Side-chain substitutions in a minibinder against an S-protein homolog

The binder covered a surface formed almost entirely by β-strands on the S-protein homolog of Brassica cretica. This surface was rich in aromatic side chains, with several charged groups among them, and the 93-residue minibinder lay against it through its second and third helices. All structures and binding effects described here were predicted by computation, and none was measured in the laboratory.

Target sequence: MNRFSCFLFAIVLCVGLGNSKLFERNLIQFRNSLGPENVLTVFFRLNEHDQGYHHLNQGQVYDLLFWDSFFSNKAYCALWQGNGRQKYHAYFLAYKTGGRHFDKKNFWDCREDGIYFTHGKEIPKLENRWIPF

Starting binder sequence: DKEEIEILISTLESLSKSMSNILKILENSDKVDKDLVDQFNSLAYSSLETVEILEEAAPDDKKVKKIIKKEKKGSTKKMDTLFKILDKDEEKQ

Backbone model:
């Protein structure tokens, strides 16, 4: 391998290693960590990409992998749950590009006592509470 | 039962109208009324439940299938409108 070929190989390797996060898609995940037989219903819309309604059984997840849009980089969600007479909902900003609180991996863990958020490998934080309806 | 199906369809139409009326109020308000957003989300859930009941009651009825398709599309559009209202309110803050 001559010097020119080694140089090109080293550049390609450095670009690949140095830019791995740049080519990784963003993840938004919703997890049903509620009690038995408590279905989590999720409505989620990222910019103009209609994701519709999703019904998650206990322990199930809904994953959305996406690239950031140039013009619209926000996603709101609405959540519903309840397996008895009392029902609960919540709504909040689930993702925003450029925010310090969001990263490549964004996890919304829906528990009985509230909705916990984790980005990357950080410790989950209680970010939203259920509203009875 | 044909009568039951017609009641469910009428219920969907009433829920859709109520949701649209709430969106009109929210669009014309300077501040987002959180109680109206909560009411909207309650109606949206009731609409999803009504659609499920209709799908179980008349799975092969072509008229019911068209109504359900229209309502799912309309519900998604109404939720998108709500989120645009919420986004505008956040920008004012």
């Amino acid at each position: 391998m001559n010097r020119f070929s080694c140089f090109l190989f080293a550049i390609v390797l450095c670009v690949g290693l140095g830019n791995s996060k740049l080519f990784e898609r963003n993840l938004i995940q919703f997890r049903n960590s509620l009690g038995p037989e408590n279905v989590l219903t999720v409505f989620f819309r990222l910019n103009e990409h209609d994701q519709g309604y999703h019904h998650l059984n206990q322990g199930q997840v809904y994953d959305l992998l996406f690239w950031d849009s140039f013009f619209s980089n926000k996603a709101y969600c609405a959540l519903w749950q309840g397996n008895g007479r009392q029902k609960y909902h919540a709504y909040f900003l689930a993702y925003k590009t450029g925010g310090r609180h969001f990263d490549k991996k964004n996890f919304w863990d829906c528990r009985e006592d509230g909705i916990y958020f984790t980005h990357g490998k950080e410790i989950p934080k209680l970010e939203n509470r259920w509203i009875p309806f | 039962d044909k009568e039951e199906i017609e009641i469910l369809i009428s219920t969907l139409e009433s829920l859709s109208k109520s949701m649209s009326n709430i969106l009109k109020i929210l669009e014309n308000s300077d501040k987002v009324d959180k109680d109206l957003v909560d009411q909207f989300n309650s109606l949206a859930y009731s609409s999803l439940e009504t659609v499920e009941i209709l799908e179980e009651a008349a799975p092969d009825d072509k008229k019911v299938k068209k109504i359900i398709k229209k309502e799912k599309k309309g519900s998604t559009k109404k939720m998108d409108t709500l989120f645009k209202i919420l986004d505008k309110d956040e920008e004012k803050q």

In the starting model, helix 2 of the binder met the target's Tyr53, Trp80, Lys87, His89, Tyr91 and Phe133. Helix 3 shared some of these residues and also reached the target's Phe43, Arg45, Lys74, Tyr76 and Cys77. Each mutant carried one substitution in the working design, meaning the best binder found up to that point, and was compared with it.

1. Phe83Pro replaced a ring in binder helix 3 that had rested against the target's Phe43, Tyr76 and Cys77. With this substitution, predicted binding fell sharply, and the starting sequence remained the working design. The mutant could not be placed reliably on the target, so no new contacts could be assigned. Proline lacks the amide hydrogen needed for a helical hydrogen bond, and it may have distorted the helix while also removing a large nonpolar surface.

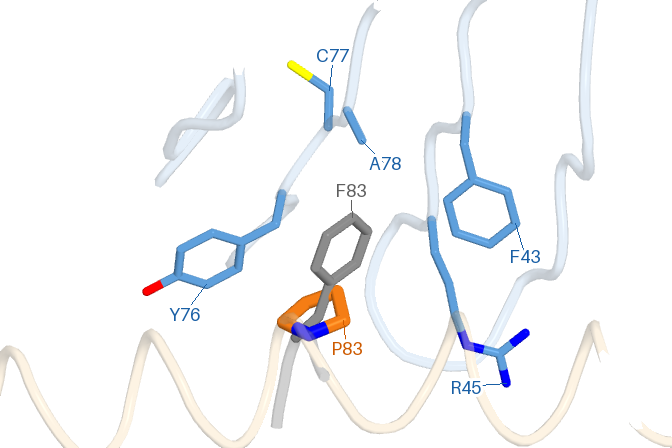
Phe83Pro laid onto the earlier design's pose, with the old side chain in gray, the new one in orange, and target residues Phe43, Arg45, Tyr76, Cys77 and Ala78 in blue. Each close-up shows one of several predicted models, with close polar atoms joined by dashes; the text goes by what most predictions agree on, which may be fewer bonds.

2. Asp80Asn removed the charge from a helix 3 residue that had lain against the target's Arg45 and formed a salt bridge with it. Compared with the working design, the mutant showed a gain in predicted affinity, and the substitution was carried forward. Asn80 still touched Arg45, and it also contacted and hydrogen-bonded to the target's Asp50. An amide can donate a hydrogen bond to a carboxylate that would repel aspartate, which may have suited this mixed-charge site, at least in this sequence background.

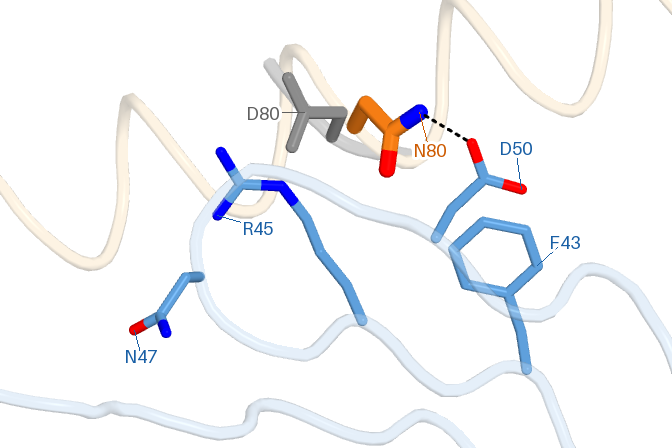
Asp80Asn beside target residues Phe43, Arg45, Asn47 and Asp50.

3. Lys84Ser shortened a helix 3 side chain that had pressed against the target's Arg45, bringing two positive charges together. The modelling pointed to a likely gain in affinity, and this mutant became the working design. Ser84 hydrogen-bonded to Arg45, and the binder's Asn80 gained a backbone hydrogen bond with the same residue, although the binder's Glu90 lost its bond to the target's Tyr76. The benefit plausibly came from exchanging a repulsive neighbour for a small, neutral hydrogen-bond partner.

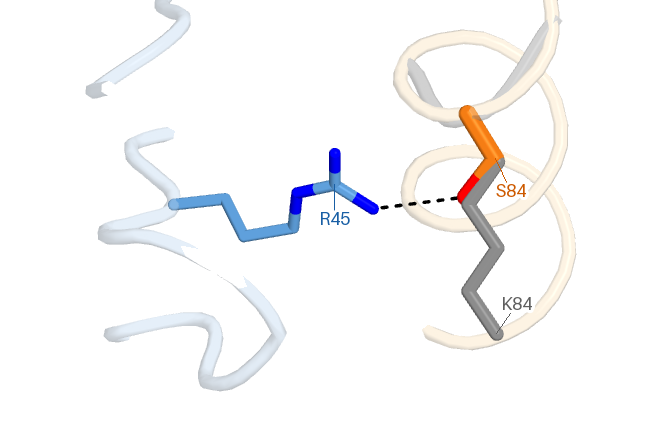
Lys84Ser beside the target's Arg45.

4. Asn41Met altered a helix 2 residue that had touched the target's Trp80 and His89 and made a backbone hydrogen bond with Trp80. Predicted binding went up, and the methionine was adopted into the working design. Met41 preserved those interactions and extended to the target's Ala78 and Tyr91. Its flexible, nonpolar side chain probably fitted among the aromatic rings better than the shorter, polar amide had.

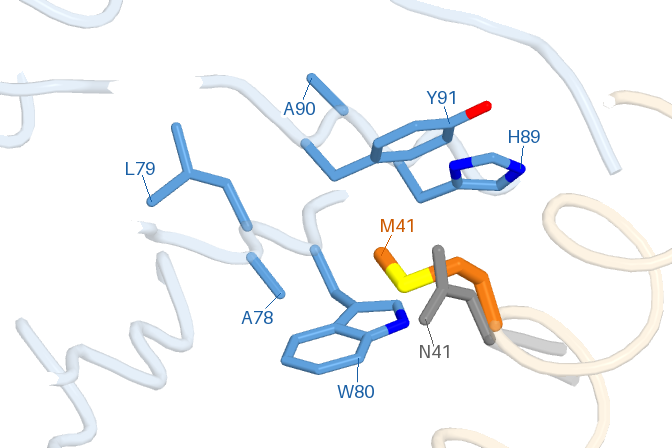
Asn41Met among target residues Ala78, Trp80, His89 and Tyr91.

5. Thr76Ser removed a methyl group from a helix 3 residue in contact with the target's Phe43. Relative to the working design, the mutant showed essentially no change in computed affinity, and threonine was retained. Ser76 still met Phe43, while the binder's Asn80 came to rest against the target's Arg45. The methyl group therefore appeared to contribute little.

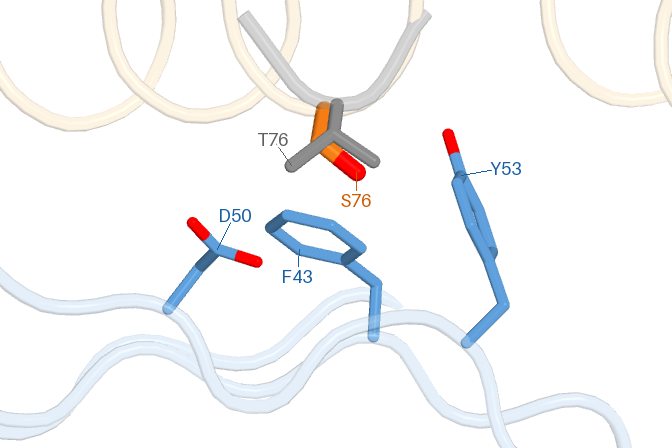
Thr76Ser with target residues Phe43, Asp50 and Tyr53.

6. Tyr45Gly deleted a helix 2 side chain that had lain against the target's Trp80, Lys87 and Phe133. The prediction suggested no real difference in binding, and the substitution was not kept. Gly45 only grazed Trp80 and Phe133, and the binder's Met41 and Leu86 lost contact with the target's Trp80 and Tyr91, respectively. However, the binder's Lys34 and Asp38 gained hydrogen bonds to Tyr91, and Asp38 added a backbone hydrogen bond with the target's His89. These gains may have offset the losses, or the tyrosine may have contributed less than its size implied.

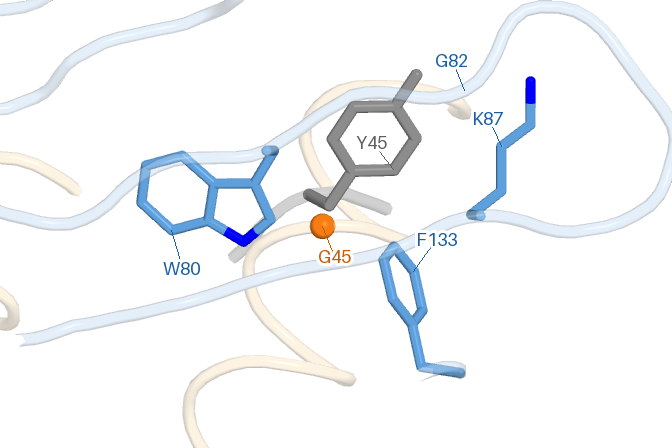
Tyr45Gly with target residues Trp80, Gly82, Lys87 and Phe133.

7. Phe83Ala truncated the helix 3 ring, which in the working design now touched the target's Phe43, Arg45, Tyr76, Cys77 and Ala78. Modelled binding dropped steeply, so phenylalanine stayed. Ala83 reached only Tyr76, and the binder's Asn80 shifted its packing from the target's Asp50 to Arg45. Because alanine is well suited to helices, the loss most likely reflected unfilled space at the interface. Missing bulk could thus also account for much of the effect of proline.

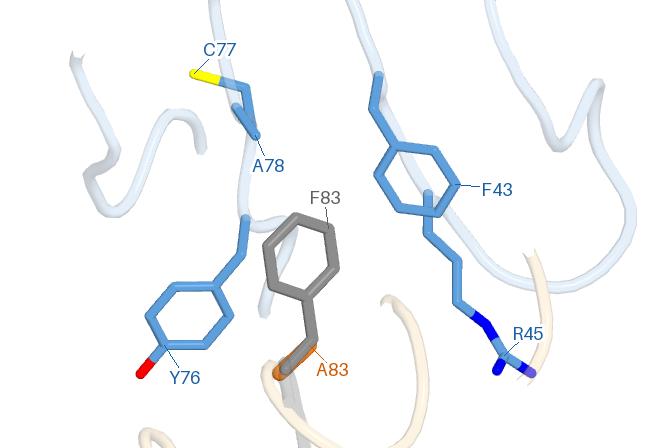
Phe83Ala facing target residues Phe43, Arg45, Tyr76, Cys77 and Ala78.

8. Phe83Leu put an aliphatic side chain in place of the same ring, against the target's Phe43, Arg45, Tyr76, Cys77 and Ala78. The binder carrying it showed about the same predicted affinity as the working design, which was left unchanged. Leu83 kept these partners except Ala78 and added the target's Phe44, while several hydrogen bonds elsewhere rearranged. Taken with the alanine and proline mutants, this suggested that the position needed nonpolar bulk but not necessarily an aromatic ring.

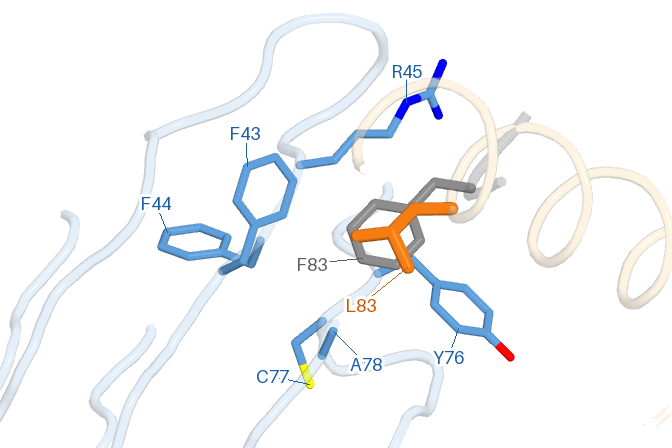
Phe83Leu facing target residues Phe43, Phe44, Arg45, Tyr76, Cys77 and Ala78.

9. Tyr45Val introduced a short, branched side chain where the helix 2 tyrosine had met the target's Trp80, Lys87 and Phe133. The computed result was a probable loss of affinity, and tyrosine was retained. Val45 still touched Trp80 and Phe133 but no longer reached Lys87, which formed a salt bridge with the binder's Glu49. The contacts did not explain why valine fared worse when glycine had been tolerated. Lost bulk alone could not be the cause, although branching close to the backbone may have fitted poorly here.

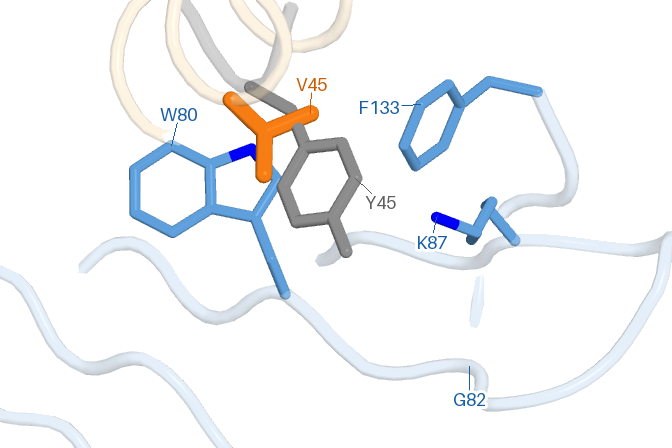
Tyr45Val with target residues Trp80, Gly82, Lys87 and Phe133.

10. Glu49Met replaced an acidic helix 2 residue that had only brushed the target's Lys87. Predicted binding stayed level, and the substitution was set aside. Met49 found no persistent partner on the target, so the position probably lay too far towards the margin for added nonpolar surface to help.

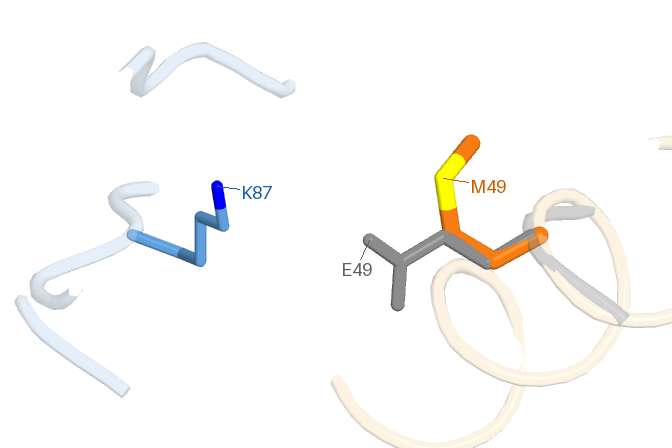
Glu49Met near the target's Lys87.

11. Lys34Asn changed a helix 2 residue in marginal contact with the target's Tyr91. Against the working design, the mutant showed no appreciable change in modelled affinity and was not adopted. Asn34 made equally slight contact with Tyr91. The binder's Asp38 gained a hydrogen bond to that tyrosine and a contact with the target's Ile131, whereas the binder's Leu86 drew away from Tyr91. Neither side chain at position 34 seemed to bear much of the interaction.

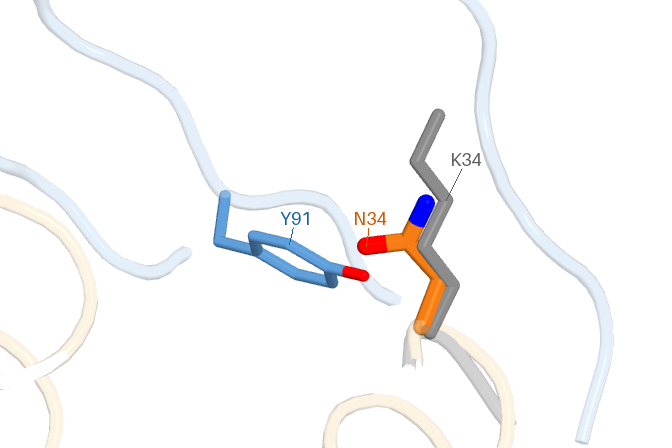
Lys34Asn near the target's Tyr91.

12. Met41Tyr placed a ring in helix 2 where methionine had fitted against the target's Ala78, Trp80, His89 and Tyr91. The modelling indicated a likely loss of affinity, and methionine was kept. Tyr41 retained the other partners and the backbone hydrogen bond with Trp80, but no longer packed against that residue. The target's Tyr91 also lost contact with the binder's Leu86, while gaining a hydrogen bond with Asp38. A rigid, bulkier ring was presumably less able than methionine to follow the contours of this site.

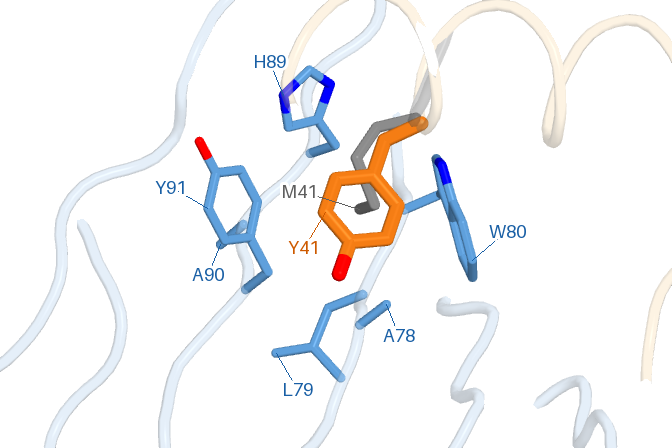
Met41Tyr among target residues Ala78, Trp80, His89 and Tyr91.

13. Leu86Asn put an amide in place of a helix 3 leucine that had leaned on the target's Tyr91. Computed binding went down, so leucine remained. Asn86 touched the target's Tyr76 and Tyr91 and hydrogen-bonded to the latter, which also gained contacts with the binder's Leu82 and Phe83. However, the binder's Asp87 lost its hydrogen bond to Tyr76, and its Glu91 lost a salt bridge with the target's Lys74. These losses, together with the cost of stripping water from an amide, may have outweighed the new interactions.

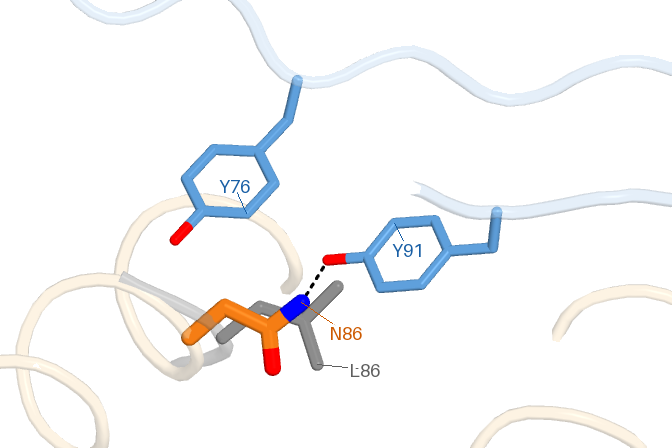
Leu86Asn beside target residues Tyr76 and Tyr91.

14. Asn80Asp restored the original helix 3 residue, replacing an asparagine that had hydrogen-bonded to the target's Asp50 and made a backbone hydrogen bond with Arg45. In comparison with the working design, predicted affinity was about the same, and asparagine stayed. Asp80 recovered the salt bridge with Arg45, and the binder's Thr76 gained a contact with Arg45 and a hydrogen bond to the backbone of the target's Gln51. The binder's Phe83 and Ser84, meanwhile, lost their interactions with Arg45. The earlier advantage of asparagine therefore seemed to depend on context, since Lys84Ser and Asn41Met had been added in the interim.

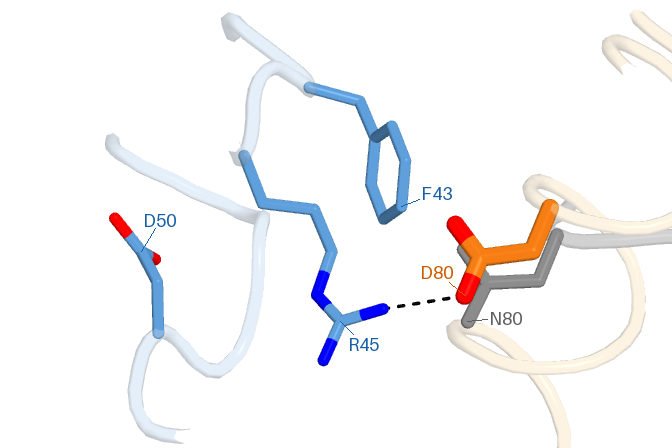
Asn80Asp beside target residues Phe43, Arg45 and Asp50.

15. Glu91Asp shortened an acidic residue near the end of helix 3 that had paired with the target's Lys74. The prediction implied no real difference in affinity, and glutamate was retained. Asp91 formed the same salt bridge, probably because the flexible lysine could accommodate either side-chain length.

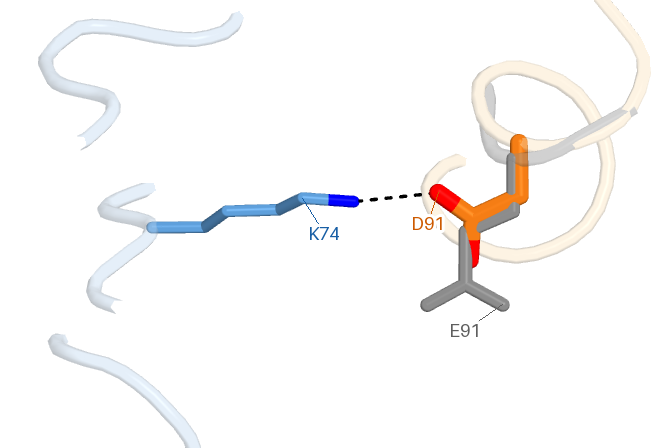
Glu91Asp beside the target's Lys74.

16. Glu6Lys reversed a charge in helix 1, at a residue that had made no lasting contact with the target. Modelled binding held steady, and the substitution was not carried forward. Lys6 likewise had no stable target partner, consistent with a position outside the interface.

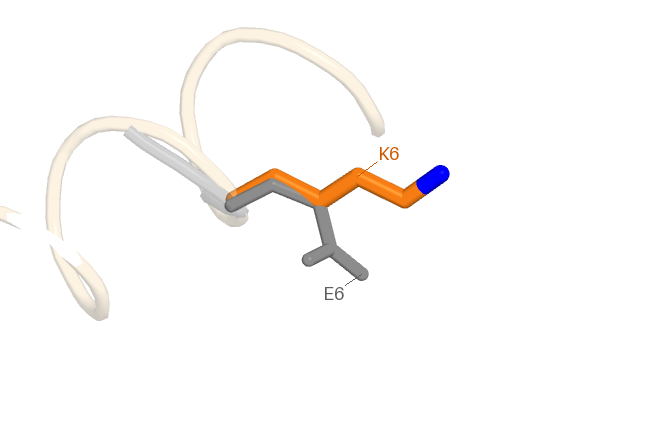
Glu6Lys on the binder, with no target residue close enough to be drawn.

17. Asp87Gln neutralised a helix 3 residue that had formed a salt bridge with the target's Lys74 and had both touched and hydrogen-bonded to its Tyr76. The binder carrying it showed no clear change in predicted affinity from the working design, and aspartate was kept. Gln87 lay against Lys74 and Tyr76 and made a hydrogen bond to the target's Arg45. The reach of the longer amide may have compensated for the lost charge pair.

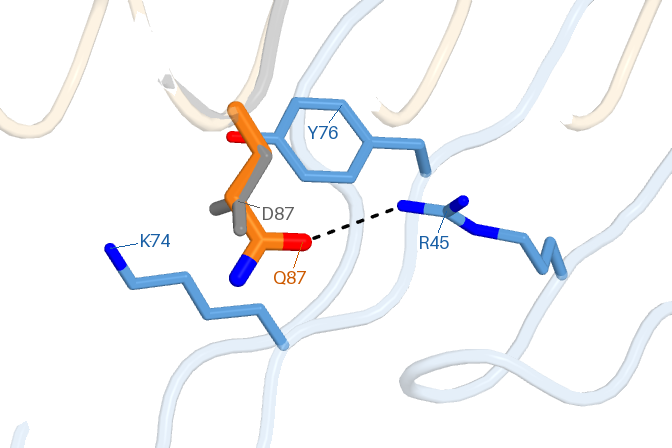
Asp87Gln with target residues Arg45, Lys74 and Tyr76.

The best design overall combined Asp80Asn, Lys84Ser and Asn41Met. It was predicted to bind far better than the starting design, and its interface was modelled with confidence.

Final binder sequence: DKEEIEILISTLESLSKSMSNILKILENSDKVDKDLVDQFMSLAYSSLETVEILEEAAPDDKKVKKIIKKEKKGSTKKMNTLFSILDKDEEKQ

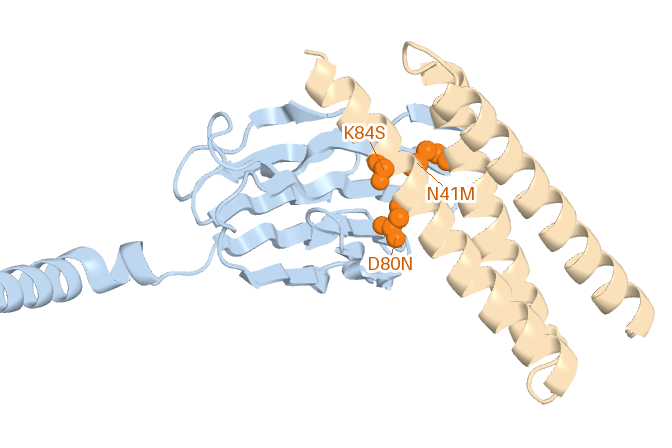
The whole final complex, with the target in pale blue, the binder in pale orange and the side chains that differ from the start as orange spheres.

Taken together, the predictions favoured a binder that set well-fitted nonpolar side chains against the target's aromatic strands. Binder position 83 was the most sensitive of those tested, needing the bulk of phenylalanine or leucine against the target's Phe43, Tyr76 and Cys77. At position 41, flexible methionine was preferred to asparagine or tyrosine among the target's Ala78, Trp80, His89 and Tyr91, and at position 86 leucine was preferred to asparagine beside Tyr91. The binder's Met79 also lay against the target's Phe43 and Trp80, but its contribution was not tested.

Around the target's Arg45 and Asp50, the predictions favoured small polar residues: serine at binder position 84, and asparagine at position 80, where aspartate served about equally well in the final background. Acidic residues at binder positions 87 and 91 paired with the target's Lys74, although the former tolerated glutamine and the latter a shorter acid. The substitutions tried at binder positions 6, 34, 49 and 76 made little difference. The features to avoid, on this computed evidence, were proline or alanine at position 83, a positive charge at 84, a short amide at 41 or 86, tyrosine at 41, and valine at 45.